# Reshaping a nanobody against a bacterial glutaredoxin

How does a binder grip a surface where oily side chains sit among polar groups and exposed backbone? It has to cover the first while supplying hydrogen-bond partners for the others. That is the problem posed by this site on a glutaredoxin, a small thiol redox protein from Gammaproteobacteria, and the binder here is a 120-residue nanobody. All structures and outcomes below are computational predictions, with no binding measurement behind them.

Target sequence: MKQYELFYFPSCPFCQFVLNELPAIDKQVSLKNIMDNFDYRNELMAGGGKTQVPCLKIINDDKTQWLYESQDIVDFLKAE

Starting nanobody: EVQLVESGGGLVQPGGSLRLSCAASGFTGTFDEMAWFRQAPGKEREFVAESYRGGPPYYGASVVGRFTMSRDDSKNTVYLQMNSLRAEDTAVYYCAAGVVVGGSIVLDYWGQGTLVTVSS

The predicted pose of the binder on its target:
């Protein structure tokens, strides 16, 4: 079962675009506000390579994918 | 090359006020995202305030109602007005900045910090 985690911060308009689409997407997406917890910022840098938001972390068993860009994230989640 | 320099830190009594500034140099545009963080001795860096260009500021729970962030884009400068200061506000205050890249924001610019001490 895939797990989805969205790295974001509130003032980011691209993050808000993704957040506003989530109610129409029947998936559970955990939210990781990189402003509230600096460990989330460090996790994003280590795994994704940049402190770039929004970013979707996709966990499938023991494999992890990092998907950037707000429109690509929404398109991906809708197609799942 | 790009530098963020904080100023305005110092010693202040509880209940007092202080205004921090953060000025950018070596950058020919306007930052999209500006933020303030702080780090008390022996603690992790903590979010204070952030503002996307043209949007409302957002604040950490520990400072909301007491601190006000504002921007002066004509001077490439961001401010933090700190009122009703408490001992727990003692920290080094850092400025951070980010830019839009495609459908994302990259938040990678940091200042060196300015010390605020709140003590009787």
């Amino acid at each position: 079962m895939k797990q989805y985690e969205l790295f974001y911060f509130p003032s980011c308009p691209f993050c808000q675009f993704v957040l506003n689409e989530l109610p129409a997407i029947d998936k559970q997406v955990s939210l990781k506000n990189i402003m509230d917890n600096f460990d989330y910022r460090n996790e994003l840098m280590a795994g994704g390579g940049k402190t770039q938001v929004p970013c979707l972390k996709i966990i499938n068993d023991d494999k992890t994918q990092w998907l950037y860009e707000s429109q690509d994230i929404v398109d991906f989640l809708k197609a799942e | 090359e790009v530098q963020l320099v904080e100023s305005g830190g110092g010693l202040v009594q509880p209940g007092g006020s202080l205004r921090l500034s953060c000025a950018a140099s070596g950058f020919t545009g306007t930052f999209d995202e500006m933020a303030w963080f702080r780090q008390a001795p022996g603690k992790e860096r903590e979010f204070v305030a952030e503002s996307y260009r043209g949007g409302p500021p957002y604040y950490g729970a520990s400072v909301v109602g007491r601190f006000t962030m504002s921007r002066d884009d004509s001077k490439n400068t961001v401010y933090l007005q700190m009122n009703s200061l408490r001992a727990e506000d003692t920290a080094v205050y850092y400025c951070a900045a980010g830019v839009v890249v495609g459908g994302s924001i990259v938040l990678d610019y940091w200042g060196q910090g300015t010390l605020v001490t709140v003590s009787s």

Residues are numbered sequentially along each chain, without an antibody numbering scheme. In the starting model, the nanobody's CDR3 loop runs along target residues Thr51 to Val53 and reaches Phe14 and Ser70. CDR1 and CDR2 face the target's stretch from Phe9 to Pro13, while framework residues meet its Met35 and Phe38.

Each step mutates the baseline, the best design so far, and is compared with it. Mutations always refer to the nanobody.

## Step 1: E50Y/S51F/Y58L/G103T

In CDR2, Glu50 hydrogen-bonds to target Ser11 and touches Met35, Tyr58 leans on Ser11, and Ser51 has no steady partner. Gly103 in CDR3 bonds through its backbone to target Glu69 and Ser70.

The modelled interface deteriorates sharply. The variant cannot be placed reliably, so there are no new contacts to read and no single mutation to blame.

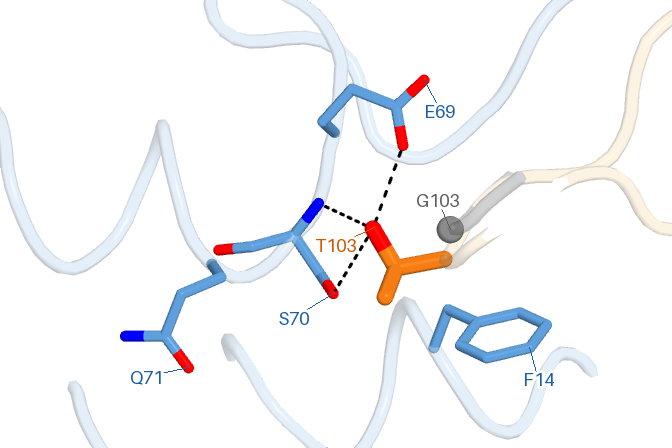
G103T beside target Phe14, Glu69, Ser70 and Gln71, with the old side chain in gray, the new one in orange and target residues in blue. Throughout, dashed lines are the polar contacts of just the one model drawn; some don't hold up in repeat predictions, and the text doesn't count them.

## Step 2: E33I/Y58R/S104T

Glu33 in CDR1 touches target Phe9 and hydrogen-bonds to Ser11, where Tyr58 also rests. Ser104 in CDR3 lies against target Gln52 and bonds to it.

Together, these mutations make the modelled interface deteriorate. Ile33 keeps only Phe9, Arg58 moves to target Pro10 and forms a salt bridge with Asp36, and Thr104 adds Val53 and Glu69. The gains may not repay the lost bonding to Ser11 and a broken backbone bond between binder Leu107 and target Thr51.

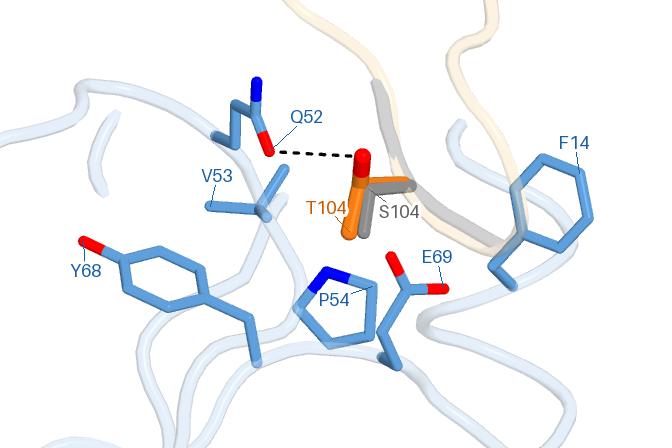
S104T among target Phe14, Gln52, Val53, Pro54, Tyr68 and Glu69.

## Step 3: E33A/Y58R/S104T/L107V

Glu33, Tyr58 and Ser104 start with the same partners. Leu107 in CDR3 covers target Met35, and its backbone bonds to Arg41 and Thr51.

This time the modelled interface deteriorates severely, leaving no dependable pose. The variant differs from step 2 only by shorter side chains at 33 and 107, so lost nonpolar coverage at either position is a plausible cause.

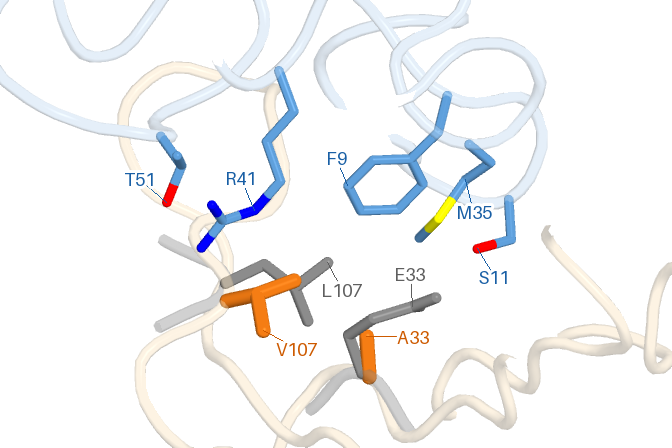
L107V and E33A, with the variant laid onto the earlier design's pose, near target Phe9, Ser11, Met35, Arg41 and Thr51.

## Step 4: Y58K/I105L/D108S

Tyr58 borders target Ser11. In CDR3, Ile105 nestles among target Phe9, Cys12 and Phe14 and pairs backbones with Val53, while Asp108 forms a salt bridge with Arg41 and bonds to Thr51.

The modelled interface deteriorates greatly, and its geometry becomes uncertain. Removing the acid or changing the branching at 105 could each matter, but their effects cannot be separated from that of Y58K.

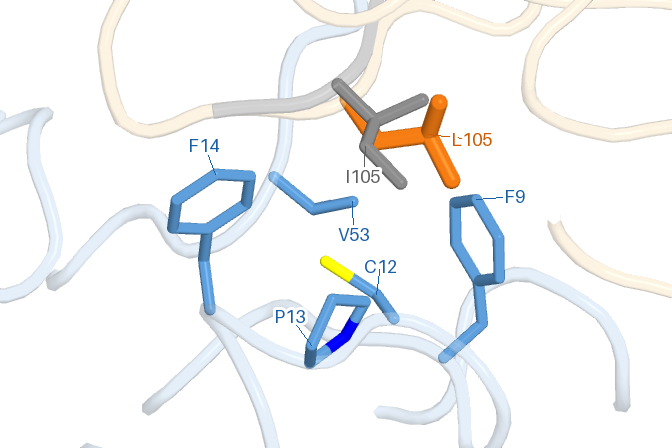
I105L with target Phe9, Cys12, Pro13, Phe14 and Val53.

## Step 5: Y52K/Y58W/S104T

Tyr52 in CDR2 rests on target Pro13, Tyr58 on Ser11, and Ser104 bonds to Gln52.

A steep deterioration of the modelled interface follows, without a trustworthy pose. Aromatic rings stack well on proline, so losing Tyr52 is one suspect among the mutations.

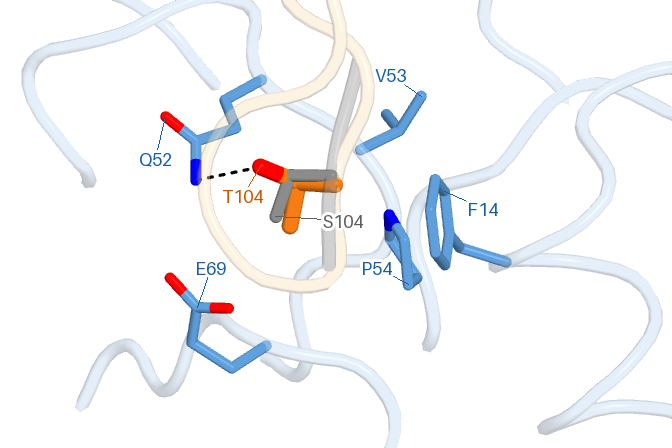
S104T near target Phe14, Gln52, Val53, Pro54 and Glu69.

## Step 6: I105P

Ile105 contributes both a side chain, against target Phe9, Cys12 and Phe14, and backbone pairing with Val53.

With proline there, the modelled interface deteriorates. The pose shifts, Pro105 retains only Phe9, and binder Val100 leaves Phe14. Proline has no backbone NH to donate and restricts loop shape, which probably explains why the Val53 pairing disappears.

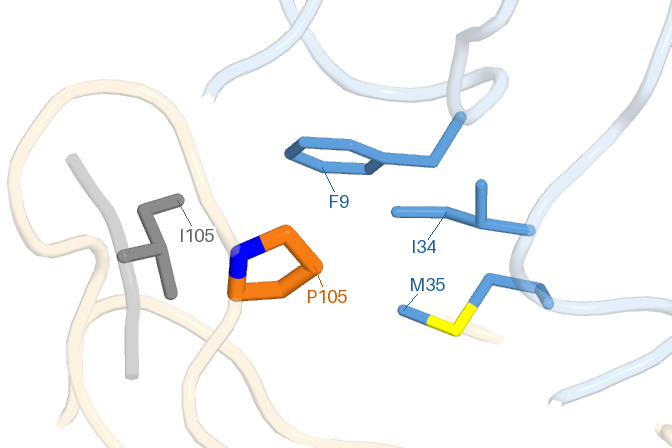
I105P, with the old binder laid onto the new pose, alongside target Phe9, Ile34 and Met35.

## Step 7: E33W

Glu33 holds a charged group beside target Phe9 and hydrogen-bonds to Ser11.

The modelled interface improves, and E33W enters the baseline. Trp33 gives up the hydrogen bond but spans Phe9 and Met35. Its neighbours adjust: binder Glu50 and Leu107 trade Met35 for Phe9, which Ile105 leaves. The broad indole ring likely covers this nonpolar patch better than glutamate, and it reaches further than isoleucine did in step 2.

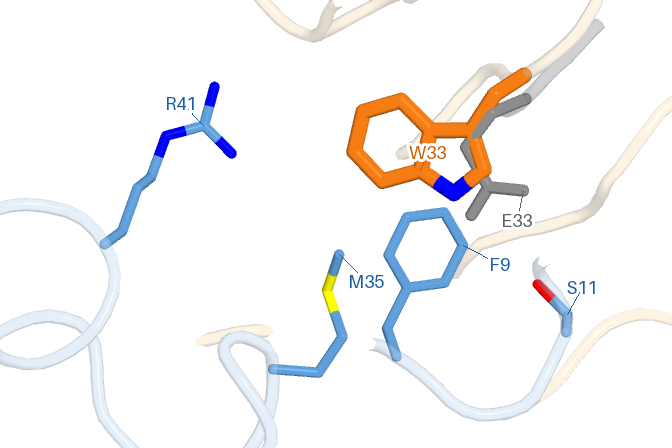
E33W with target Phe9, Ser11, Met35 and Arg41.

## Step 8: Y52N/S104N/D108E

In this baseline, Tyr52 covers target Ser11 and Pro13, Ser104 bonds to Gln52, and Asp108 only grazes Thr51.

Here the modelled interface deteriorates. Asn52 bonds to the Ser11 backbone, Asn104 adds bonds to the backbone of target Val53, Pro54 and Glu69, and Glu108 remains peripheral. However, Pro13 loses its aromatic cover and binder Gly103 loses some bonding to Ser70. New hydrogen bonds must displace water, so they may be worth less than the packing surrendered.

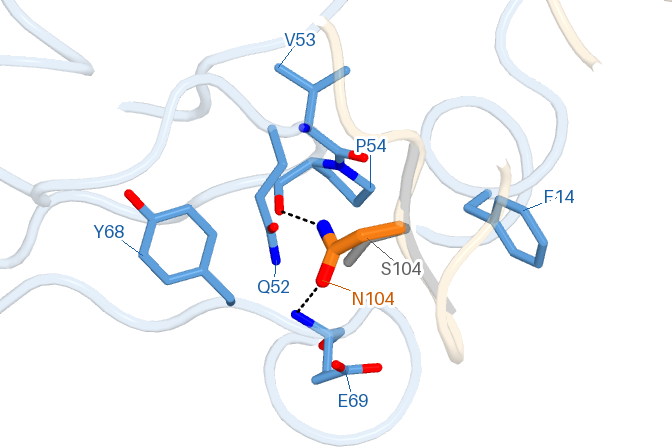
S104N surrounded by target Phe14, Gln52, Val53, Pro54, Tyr68 and Glu69.

## Step 9: Y58R/G103Y/S104I

Tyr58 touches target Ser11, the Gly103 backbone bonds to Glu69 and Ser70, and Ser104 engages Gln52.

The modelled interface deteriorates drastically, and no binding mode stands out. Adjacent bulky residues might crowd CDR3, though there is no reliable structure to check this against.

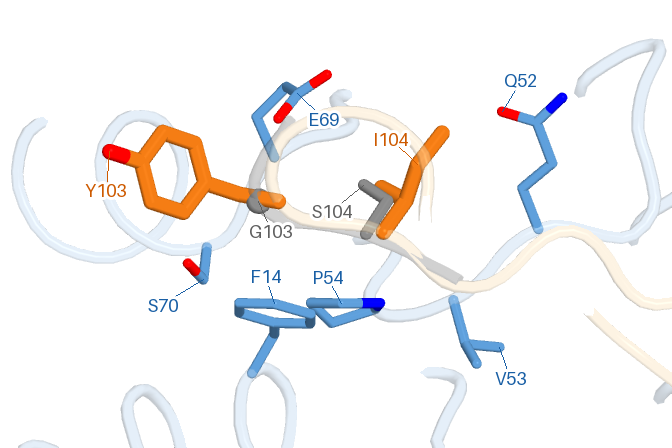
S104I and G103Y near target Phe14, Gln52, Val53, Pro54, Glu69 and Ser70.

## Step 10: Y52K

The ring of Tyr52 lies over target Ser11 and Pro13.

This mutation alone makes the modelled interface deteriorate sharply. Lys52 hardly reaches either residue, and binder Tyr58 also loses Ser11. A flexible, charged chain seems a poor substitute for a flat ring, which may also help explain step 5.

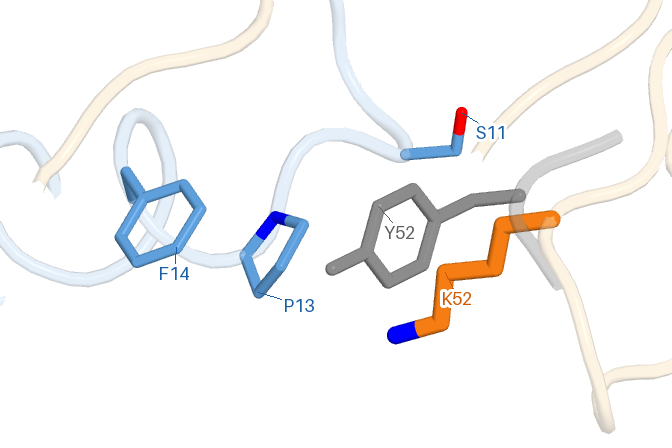
Y52K facing target Ser11, Pro13 and Phe14.

## Step 11: Y58H/V101R/G103L/I105V

Tyr58 contacts target Ser11, and Val101 in CDR3 skims Glu69. Gly103 holds Glu69 and Ser70 by backbone alone, while Ile105 touches Cys12 and Phe14 and pairs with Val53.

The modelled interface improves, so all four mutations are carried forward. Leu103 preserves backbone bonding while adding side-chain contact with target Phe14, Glu69 and Gln71. Val105 meets Phe9 and Phe14 and keeps the Val53 pairing, whereas His58 and Arg101 make only faint contact. The added packing at 103 is an attractive explanation, but it is not isolated.

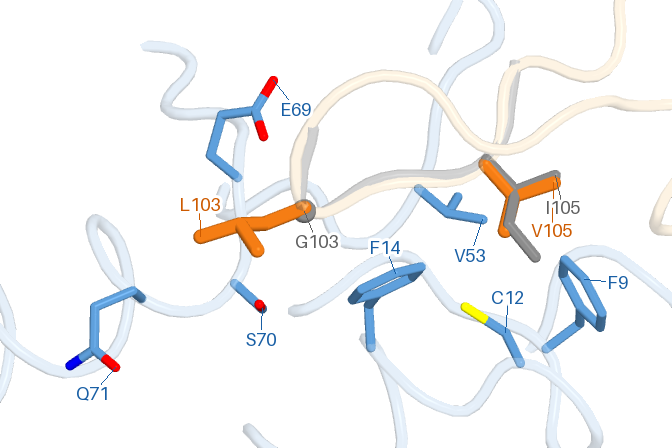
I105V and G103L with target Phe9, Cys12, Phe14, Val53, Glu69, Ser70 and Gln71.

## Step 12: S51Y/V106G/D108E

Ser51 has no consistent target contact, Val106 in CDR3 lies against target Gln52, and Asp108 bonds to Thr51.

With this set the modelled interface improves, and the baseline takes on all three mutations. Their own contacts do not explain why: Tyr51 has no steady partner, and Gly106 and Glu108 merely brush the target. The effect may be indirect, since binder His58 gains a hydrogen bond to target Ser11 and Leu107 gains backbone bonding to Thr51.

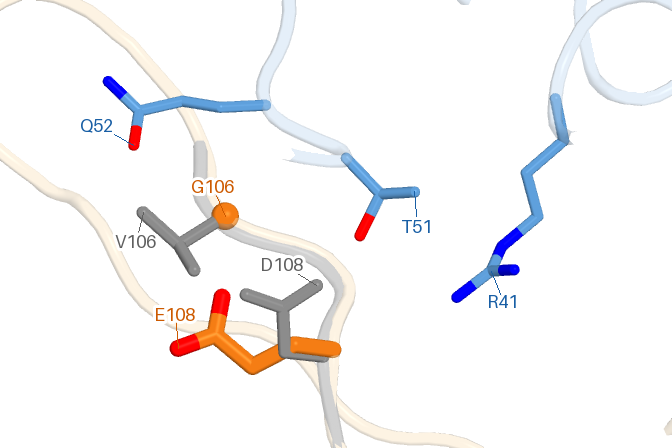
V106G and D108E beside target Arg41, Thr51 and Gln52.

## Step 13: W33I/L103G/V105L

Trp33 spans target Phe9 and Met35, Leu103 contacts Phe14, Glu69 and Gln71, and Val105 sits among Phe9, Cys12 and Phe14.

The result is a large deterioration of the modelled interface. Ile33 misses Met35, and neither Gly103 nor Leu105 reaches Phe14. Backbone pairing with Ser70 and Val53 survives, suggesting that it cannot make up for the lost nonpolar cover.

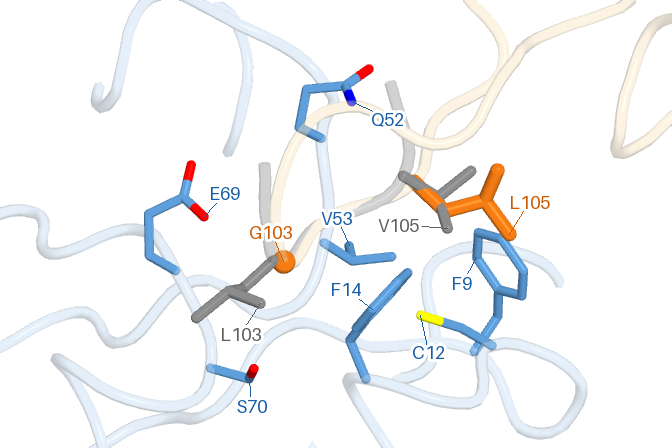
V105L and L103G with target Phe9, Cys12, Phe14, Gln52, Val53, Glu69 and Ser70.

## Step 14: R101I/V105D/L107V

Arg101 is in marginal contact with target Gln52 and Glu69. Val105 occupies the patch of Phe9, Cys12 and Phe14, and Leu107 touches Phe9 while its backbone bonds to Arg41 and Thr51.

The modelled interface deteriorates heavily, with no credible placement of the nanobody. Burying aspartate among nonpolar residues is a likely cost, although the other mutations may contribute.

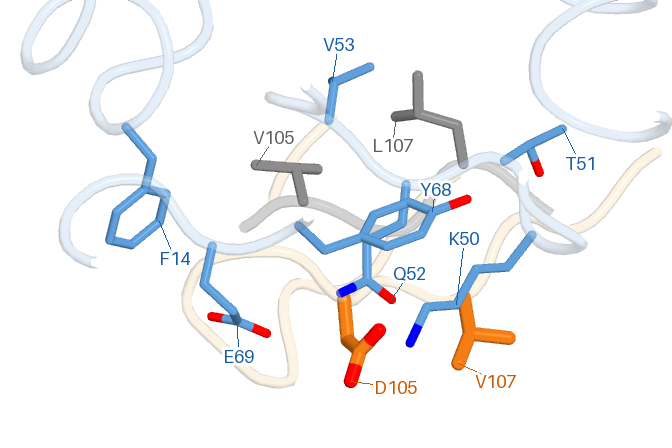
V105D and L107V, with the variant laid onto the earlier design's pose, near target Phe14, Lys50, Thr51, Gln52, Val53, Tyr68 and Glu69.

## Step 15: W33E/L103G/E108D

These mutations restore starting residues. Trp33 covers target Phe9 and Met35, Leu103 reaches Phe14, Glu69 and Gln71, and Glu108 grazes Thr51.

On reversion, the modelled interface deteriorates by a wide margin. Glu33 touches only Phe9, Gly103 offers only backbone bonds, and binder Val105 slips off Phe14. Asp108 stays peripheral, so the losses at 33 and 103 are the likelier causes, as in step 13.

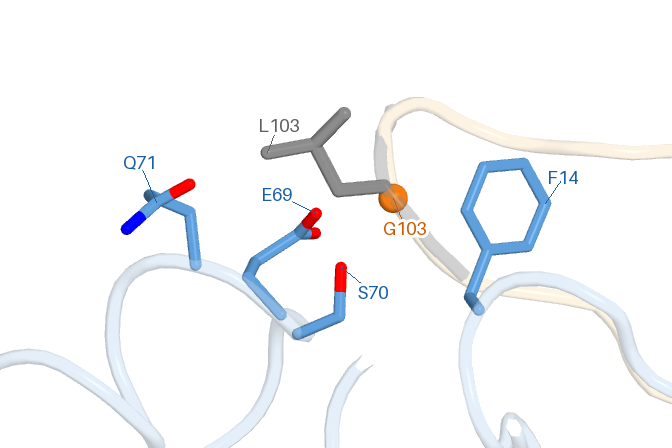
L103G beside target Phe14, Glu69, Ser70 and Gln71.

## Step 16: E50H

Glu50 hydrogen-bonds to target Ser11, which binder Tyr52 and His58 also contact.

The modelled interface deteriorates steeply with this single mutation. His50 touches Phe9 instead, and both Tyr52 and His58 lose Ser11. The carboxylate probably anchors a network around the serine that a ring cannot reproduce, a reading consistent with E50Y in step 1.

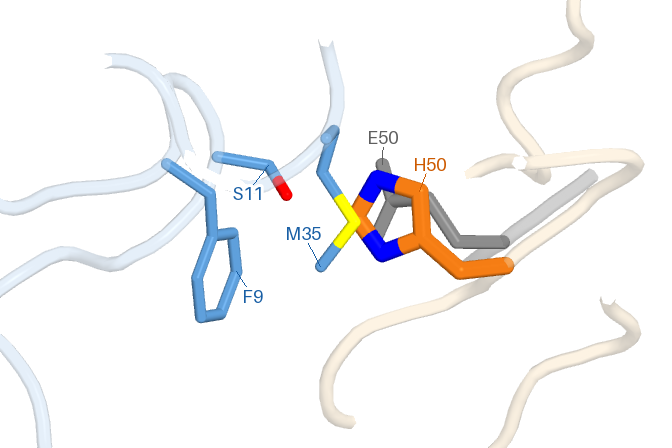
E50H with target Phe9, Ser11 and Met35.

## Step 17: Y52W/V100L/S104V

Tyr52 covers target Phe9, Ser11 and Pro13, Val100 touches Phe14, and Ser104 hydrogen-bonds to Gln52 and Glu69.

The modelled interface deteriorates greatly. Trp52 adds contact with Cys12 and bonding to Ser11, and Leu100 keeps Phe14. Val104, however, touches Gln52, Val53 and Glu69 without bonding to them, while binder His58 loses its Ser11 bond. Unsatisfied polar groups may outweigh the extra packing, though no mutation is isolated.

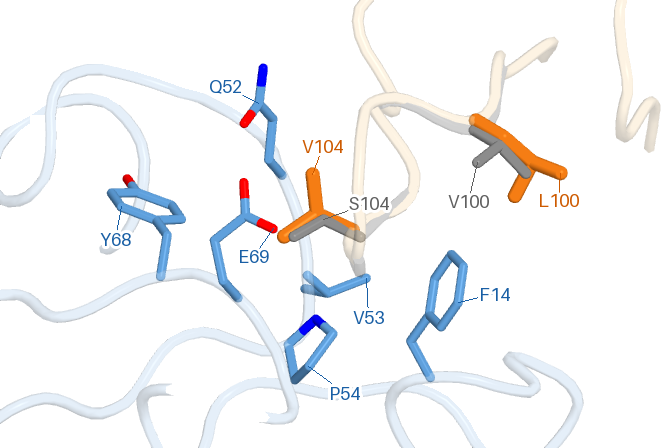
S104V and V100L near target Phe14, Gln52, Val53, Pro54, Tyr68 and Glu69.

## The final design

The overall best is the baseline from step 12, carrying E33W/S51Y/Y58H/V101R/G103L/I105V/V106G/D108E. Its modelled interface is confidently placed and greatly improved over the start.

Final nanobody: EVQLVESGGGLVQPGGSLRLSCAASGFTGTFDWMAWFRQAPGKEREFVAEYYRGGPPHYGASVVGRFTMSRDDSKNTVYLQMNSLRAEDTAVYYCAAGVVRGLSVGLEYWGQGTLVTVSS

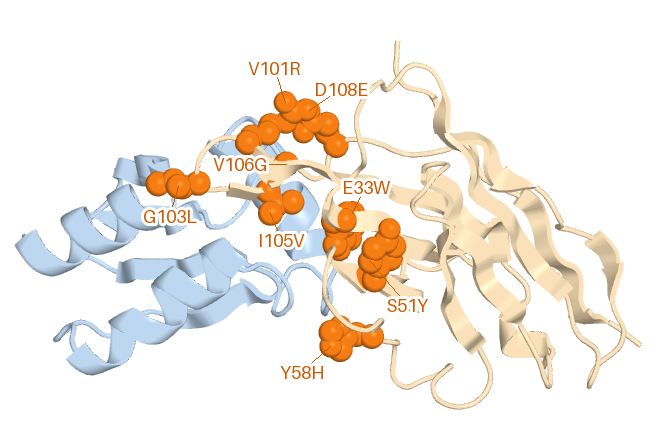
The whole final complex, with the target in pale blue, the binder in pale orange and side chains that differ from the start as orange spheres.

## What this target wants from a binder

The predictions favor broad nonpolar coverage. Binder Trp33 spans target Phe9 and Met35, while Tyr52 lays a ring over Pro13. Val100, Leu103 and Val105 gather around target Phe14, with a compact, beta-branched residue apparently suiting position 105.

They also favor keeping specific polar partners: binder Glu50, joined by His58, for target Ser11, and a small hydroxyl side chain at 104 for Gln52 and Glu69. The CDR3 backbone at 103, 105 and 107 pairs with target Ser70, Val53 and Thr51, respectively. Framework residues Phe37, Arg45, Phe47 and Trp110 cover target Met35 and Phe38, but were never varied.

The clearest things to avoid, each tested alone, are proline at 105, lysine at 52 and histidine at 50. Replacing Ser104, shortening Leu107, or placing leucine or aspartate at 105 also accompanies poorer predictions, though only in combinations. Throughout, added contacts tend not to help the modelled interface when they come at the cost of this packing and bonding.